The target is thioredoxin, a small redox protein that reduces disulfide bonds through a pair of active-site cysteines.

Target sequence: MAHNITDAEFDAKVANAKGLALVDFWAPWCGPCRMLGPEVEKLSEEMAGKIEVFKLNIDENRQTAAKFRIMSIPTIMWFKDGKPVETVMGAVPFELLKEKTTKLLGE

The binder is a 66-residue minibinder with three helices.

Starting design: SREAELARGRAFAERFVDAAARDPEIRASLEANLAYYRREYGELSPSEREIYREFLRLYRERLGRQ

In silico complex, binder last:
């Protein structure tokens, strides 16, 4: 299950965490974000225990969105041991998310 | 299986293109995706390339002649 996170939670759950995490930067007004949501949720379910999957609403969490210079949504960003390692802009299917996640887990 | 994953990716592409036909924001996002896949084509997996080609085929068929 993908977990919503906030500016206050980001450091503990992503920046200072070990392992692989994915953050879906989104907003409710964003049509393509709504298409991406089910794909991200499927990833969180199928790869539970291997990757932490988060969602961050950029309207409500402007500090983190600004920190990573989120200029368009959806933006999907992978973090390994707290460092950004891969970015995809735009809504993409679960299969692309899975392939990228699998490559990062093998590194 | 790879076949099941490809079928799911194609179904996603169909939903995305159908939505793009009705929503300019979604169309812009689709066009950005196509540009990204084109730039990264040499590093895409065979599955990613197949999904990209399906997006492109549907885009041309339903949107590209407007």
């Amino acid at each position: 299950m993908a977990h919503n996170i906030t500016d206050a939670e980001f450091d503990a759950k992503v920046a200072n965490a070990k392992g692989l995490a994915l953050v879906d930067f989104w907003a409710p007004w964003c049509g393509p974000c709504r298409m991406l949501g089910p794909e991200v949720e499927k990833l969180s379910e199928e790869m539970a225990g291997k990757i932490e999957v988060f969602k961050l609403n950029i309207d409500e969490n402007r500090q983190t969105a600004a920190k990573f210079r989120i200029m368009s949504i959806p933006t999907i960003m992978w973090f390994k041991d707290g460092k950004p390692v891969e970015t995809v802009m735009g809504a993409v299917p679960f299969e692309l998310l899975k392939e990228k996640t699998t490559k990062l887990l093998g590194e | 299986s790879r076949e099941a994953e490809l079928a799911r990716g194609r179904a996603f592409a169909e939903r995305f293109v159908d939505a793009a036909a009705r929503d300019p924001e979604i169309r812009a996002s689709l066009e950005a995706n196509l540009a990204y896949y084109r730039r990264e084509y040499g590093e895409l997996s065979p599955s990613e390339r197949e999904i990209y080609r399906e997006f492109l085929r549907l885009y041309r068929e339903r949107l590209g002649r407007q």

The site runs from the target's active-site residues G31 and P32, past M35 and the A91–P93 loop, to the helix bearing E95 and L96. Its middle is largely nonpolar, with the charged residues E39, K42, K98 and E99 around the edge. At the start, binder helix 1 lies across M35, E39, the loop and E95, helix 2 reaches P32, the loop and L96, and helix 3 meets P93, L96 and E99. All structures here are predictions, and every effect on binding is computed from them rather than measured. Mutations always refer to binder residues.

## Candidate 1: R8H/I26K

With R8H/I26K, predicted affinity falls sharply from that of the starting design. Binder R8 in helix 1 originally forms salt bridges with target E39 and E95, while I26 in helix 2 rests against target G31 and P32. Histidine is shorter than arginine and mostly uncharged, and lysine brings a charge to a nonpolar contact. Either could be costly, but the variant has no reliable modelled complex and the two effects cannot be separated.

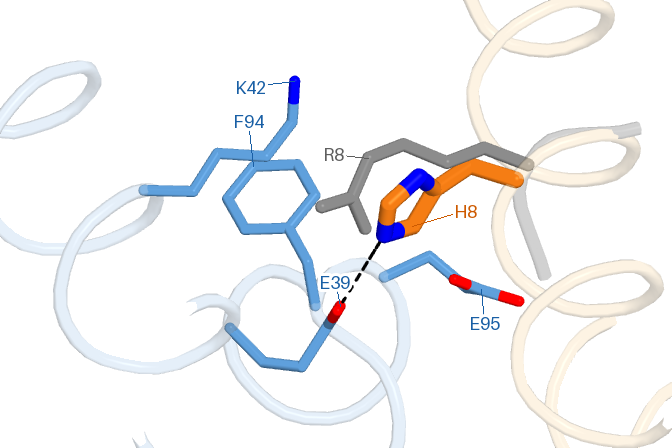
R8H near target E39, K42, F94 and E95, with the old side chain in gray, the new one in orange and target residues in blue. Dashes in these pictures mark polar contacts in a single prediction; a bond that most other predictions lack is treated as absent in the text.

## Candidate 2: F12L/E48F

F12L/E48F is predicted to bind far more weakly than the starting design. Binder F12 in helix 1 sits against target E39, A91, V92 and P93, and E48 in helix 3 lies on target L96, close to the like charge of E99. The mutations remove an aromatic ring from the middle of the interface and add one at its edge. No dependable binding mode emerges, and this pair alone does not show which change is responsible.

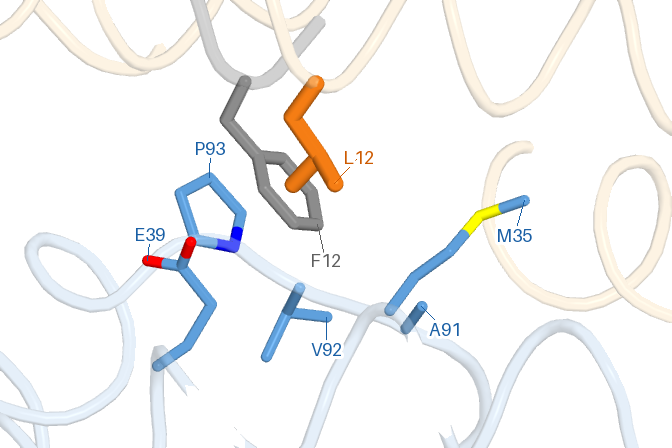
F12L with target M35, E39, A91, V92 and P93.

## Candidate 3: F12E

F12E causes a large drop in predicted affinity. The complex can no longer be modelled with confidence. Glutamate replaces the ring that covers the target's A91–P93 loop, and would put a negative charge on a nonpolar surface beside target E39. Lost packing and unfavorable charge probably both contribute. The starting design remains the best design so far.

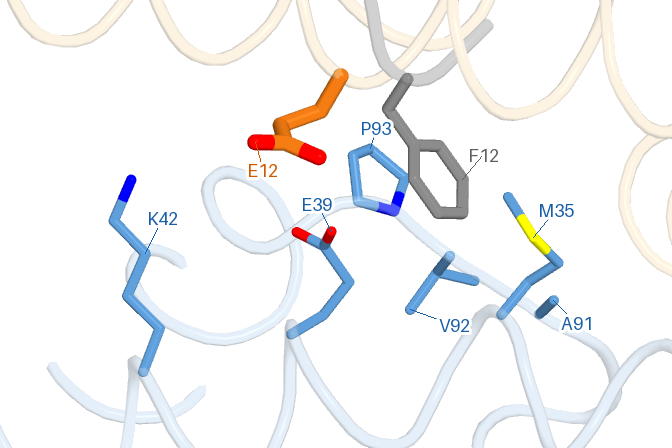
F12E with target M35, E39, K42, A91, V92 and P93.

## Candidate 4: I26F

The I26F variant is predicted to bind more tightly than the starting design. Isoleucine touches target G31 and P32, and phenylalanine keeps those contacts while extending to M35. A broad ring plausibly covers this glycine, proline and methionine surface more fully.

Elsewhere, binder R15 exchanges its salt bridge with target E39 for contact with M35, and binder N33 and Y36 gain hydrogen bonds to the target backbone at M89 and T87, respectively. These shifts may share in the gain. I26F is carried forward in the new best design so far.

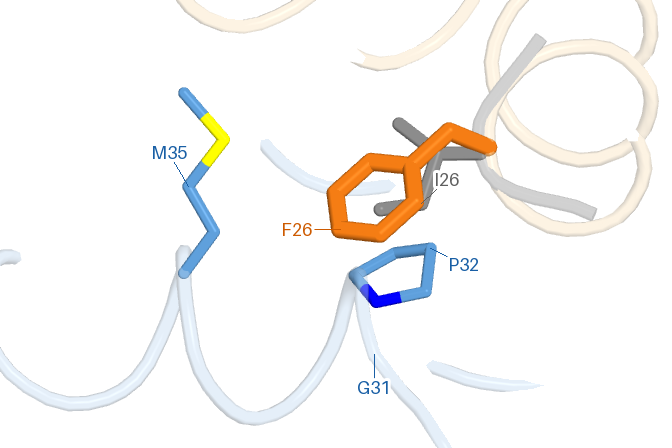
I26F with target G31, P32 and M35.

## Candidate 5: E5Q

E5Q leaves predicted affinity essentially unchanged from the best design so far. Binder E5, early in helix 1, touches target E95 and forms a salt bridge with K98. Glutamine has a similar size and keeps the E95 contact, but loses the salt bridge. That ion pair therefore seems to add little overall, as is common where water can reach the charges. The mutation is not kept.

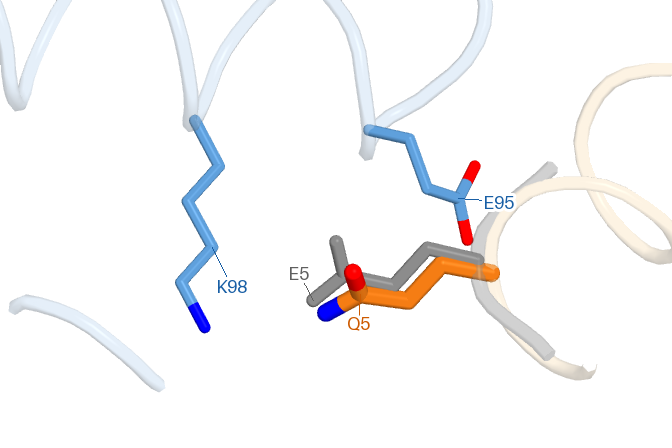
E5Q with target E95 and K98.

## Candidate 6: F16M/S47N

F16M/S47N is predicted to bind about as tightly as the best design so far. In helix 1, F16 contacts target M35 and A91, whereas methionine here reaches only M35. In helix 3, S47 just grazes target E99, and asparagine sits against it more fully.

Binder S29 gains a hydrogen bond to the backbone of target A91, but binder Y37, E48 and I51 lose contact with target V92, L96 and P93, respectively. Gains and losses may cancel, and neither mutation is carried forward from this candidate.

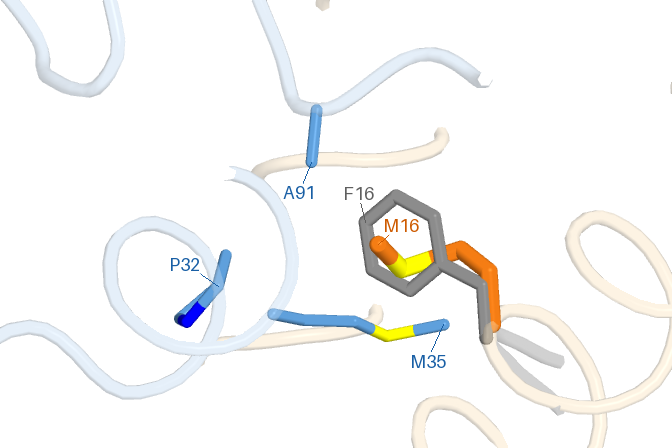
F16M with target P32, M35 and A91.

## Candidate 7: F12M

Predicted affinity falls steeply with F12M. In the best design so far, binder F12 spans target M35, E39, A91, V92 and P93, and with methionine no trustworthy complex is obtained. Because methionine is itself hydrophobic, nonpolar character does not appear to be enough here. The position probably needs the breadth and rigidity of a ring, so F12 stays.

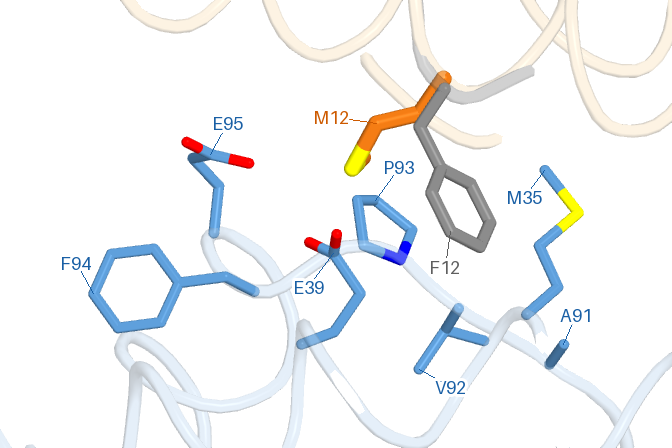
F12M, with the variant laid onto the earlier design's pose, beside target M35, E39, A91, V92, P93, F94 and E95.

## Candidate 8: F16V

F16V makes no appreciable difference to predicted affinity. The smaller valine still touches target M35 but no longer reaches A91, and binder Y37 and E48 lose their contacts with target V92 and L96. Position 16 thus seems much less dependent on an aromatic ring than position 12, one helical turn away. The mutation is not adopted.

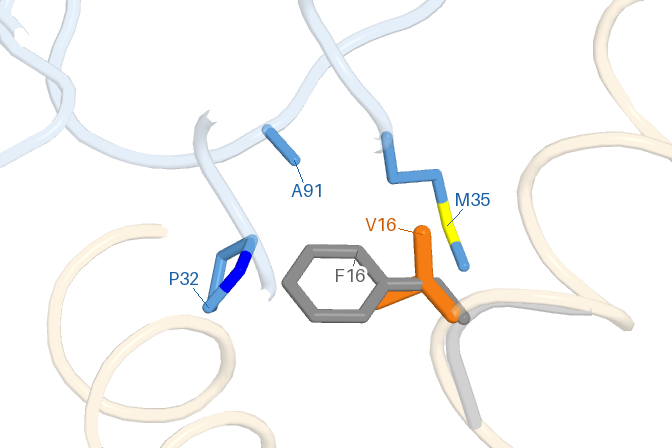
F16V with target P32, M35 and A91.

## Candidate 9: G9P/F55L

For G9P/F55L, predicted affinity holds level with the best design so far. Binder G9 in helix 1 has only marginal contact with target P93 and E95, and proline settles against E95. F55 in helix 3 lightly brushes target A91 and P93, while leucine makes no consistent contact. Binder E5 also loses its interactions with target E95 and K98.

Proline usually strains a helix, yet the pair carries no net predicted cost, perhaps because both original residues engage the target so lightly. Neither mutation is kept.

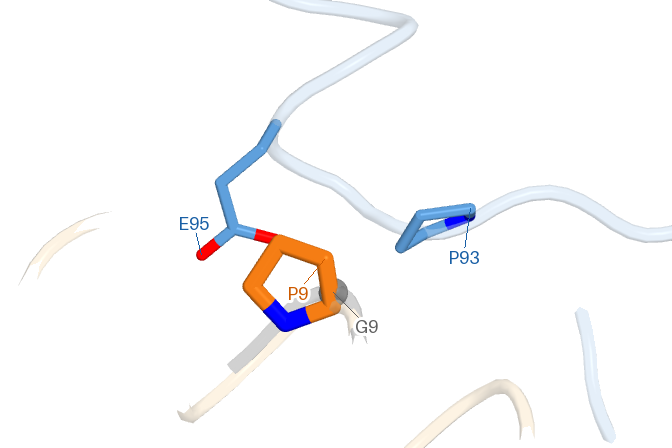
G9P with target P93 and E95.

## Candidate 10: Y36I/S47K

Predicted affinity rises with Y36I/S47K. Binder Y36 in helix 2 lies along a target strand, touching T87 and V88 and hydrogen bonding to the T87 backbone. Isoleucine gives up that bond and contacts V88 and M89, nonpolar neighbors that suit it. K47 rests against target E99, which serine only skims. Their charges are complementary, although no salt bridge is modelled.

Binder E48 gains a salt bridge with target K103, but it also comes near the like charge of E99, and binder E40 approaches target E86. Binder Y37 loses contact with target V92 and L96. These mixed changes do not identify the source of the gain, and both mutations join I26F in the best design so far.

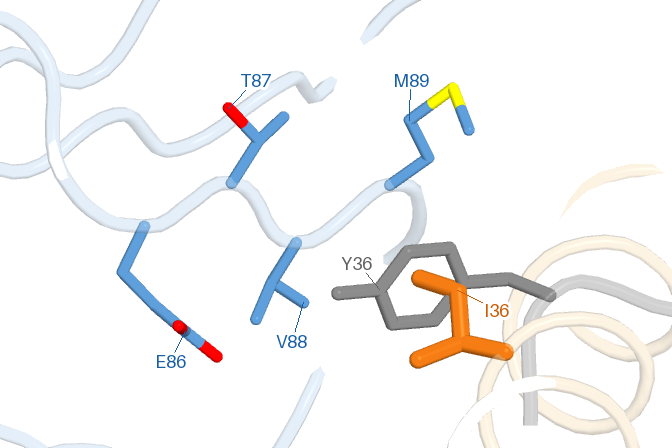
Y36I with target E86, T87, V88 and M89.

## Candidate 11: F12L

F12L alone is predicted to bind much more weakly than the best design so far. As in candidate 2, the binder has no well-defined placement on the target, and here the change at position 12 is enough to cause it. Leucine is hydrophobic and favors helices, but it presumably cannot match the flat face that phenylalanine presents to target M35, E39 and the A91–P93 loop. F12 is retained.

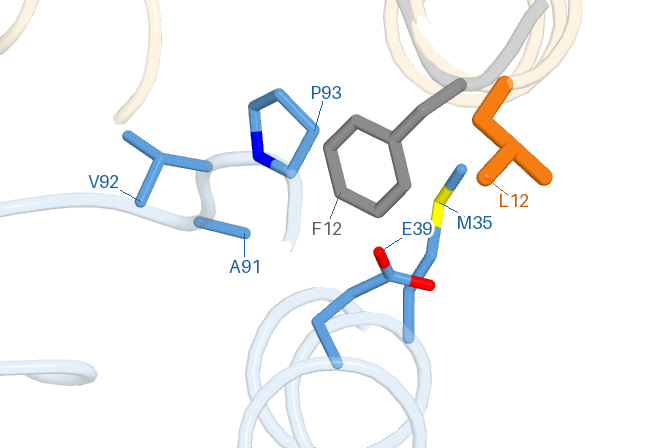
F12L, with the variant laid onto the earlier design's pose, beside target M35, E39, A91, V92 and P93.

## Candidate 12: F12M/E25V

F12M/E25V lowers predicted affinity by a wide margin. Besides removing the central ring, it replaces binder E25 in helix 2, which touches target C30 and P32 and hydrogen bonds to the G31 backbone. A valine side chain cannot form such a bond. The modelled complex is again unreliable, but F12M has that effect by itself in candidate 7, so the contribution of E25V is unknown. Both mutations are dropped.

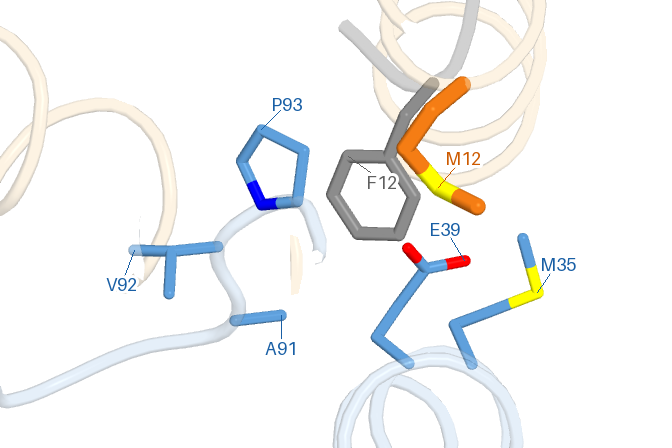
F12M with target M35, E39, A91, V92 and P93.

## Candidate 13: E48I

With E48I, the binder is predicted to bind more tightly than the best design so far. Binder E48 forms salt bridges with target K100 and K103, but it also lies against nonpolar L96 and negatively charged E99. Isoleucine contacts E95, L96 and E99. Better hydrophobic packing and relief of the repulsion probably outweigh the lost salt bridges.

Binder E40 now pairs with target K100, and the backbone of binder S45 hydrogen bonds to target E99. Binder I36, K47 and I51 lose contact with target M89, E99 and P93, respectively. E48I is carried forward.

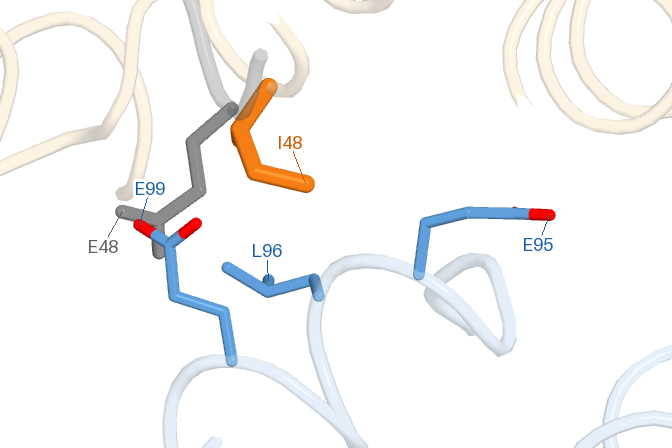
E48I, with the old binder laid onto the new pose, beside target E95, L96 and E99.

## Candidate 14: F16M

On its own, F16M raises predicted affinity above the best design so far. Methionine touches target M35 and A91, just as phenylalanine does. Binder Y52 gains contact with target P93, while binder I36 leaves target V88 and the backbone of binder E43 loses a hydrogen bond to target K103.

The contacts at position 16 do not explain the improvement, though a flexible side chain may let the helices settle differently. In candidate 6, paired with S47N in an earlier design, the same mutation misses A91 and brings no net gain, so its benefit may depend on context. This time it is kept.

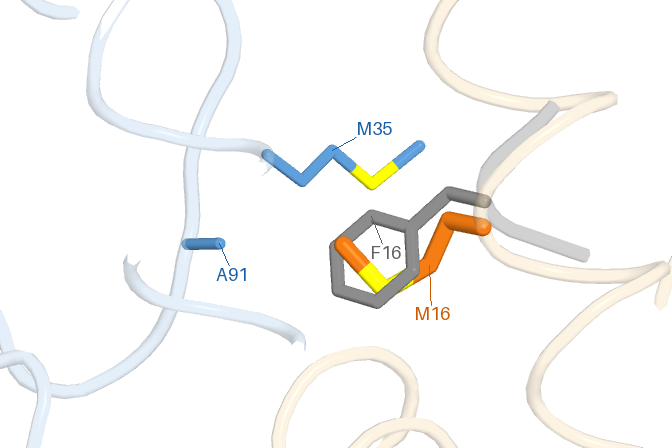
F16M with target M35 and A91.

## Candidate 15: S29A

S29A brings a large fall in predicted affinity. Binder S29 in helix 2 touches target P32 and hydrogen bonds to the backbone of A91. Alanine keeps the P32 contact but lacks the hydroxyl for that bond. Binder E25 also loses its hydrogen bond to target G31, and binder I36 and Y52 lose contact with target L96 and P93.

New interactions of binder R15 with target E39 and binder N33 with target V92 do not compensate. The hydroxyl probably helps hold helix 2 in position in this design, and S29 stays.

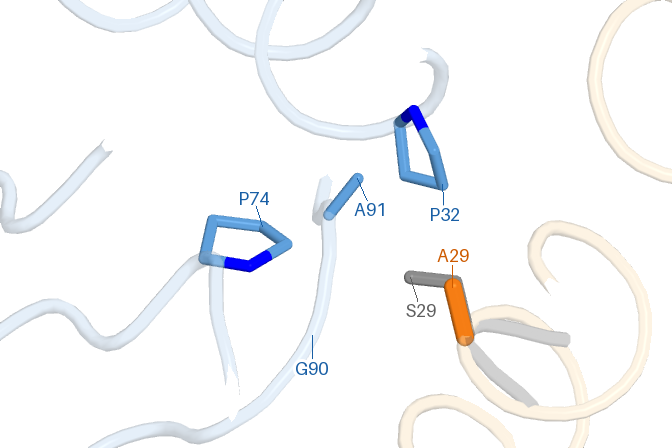
S29A with target P32, P74, G90 and A91.

## Candidate 16: E5R

The E5R variant is predicted to bind more weakly than the best design so far. Glutamate contacts target E95 and pairs with K98, whereas arginine loses the salt bridge and scarcely reaches E95. Candidates 5 and 9 lose the same salt bridge without a net penalty, so its absence is unlikely to be the whole reason. A longer, positively charged side chain near target K98 may add a cost that neutral glutamine avoids. The mutation is not kept.

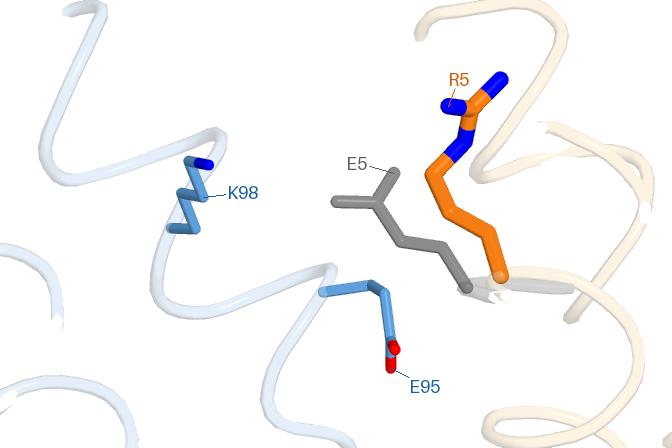
E5R with target E95 and K98.

## The final design and its interface

The best design overall is candidate 14, which carries F16M/I26F/Y36I/S47K/E48I. It is predicted to bind far more tightly than the starting design, and its interface is modelled with confidence.

Final design: SREAELARGRAFAERMVDAAARDPEFRASLEANLAIYRREYGELSPKIREIYREFLRLYRERLGRQ

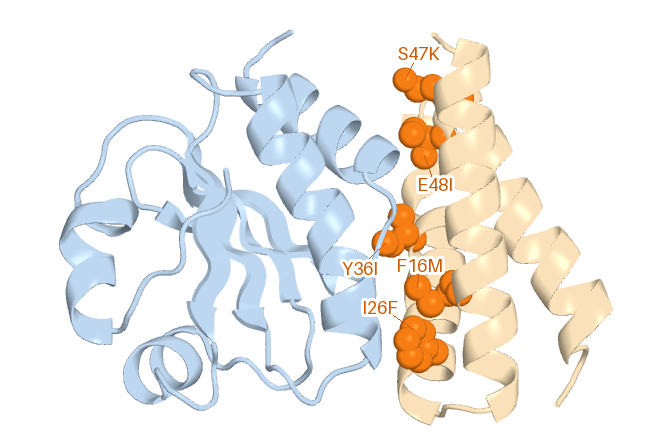
The whole final complex, with the target in pale blue, the binder in pale orange and the side chains that differ from the start as orange spheres.

The predictions favor a binder that covers thioredoxin's nonpolar surface with well-fitted side chains. The clearest preference is for phenylalanine at binder position 12, over target M35 and the A91–P93 loop. They also favor an aromatic ring at 26 against target G31, P32 and M35, and a hydrophobic branched residue at 48 against target L96. Position 16 accepts several nonpolar side chains, with methionine favored over phenylalanine in the final context. I36 and K47 are supported only as a pair.

Among polar contacts, the predictions favor serine at 29, whose hydroxyl reaches the backbone of target A91. Binder N33 and E25 also hydrogen bond to the target backbone, and R8 pairs with target E95, but none of these is tested alone. The salt bridges made by positions 5 and 48 appear dispensable. The choices to avoid, by these predictions, are leucine, methionine or glutamate at 12, loss of the hydroxyl at 29, arginine at 5 near target K98, the R8H/I26K combination, and an acidic residue at 48 beside target E99.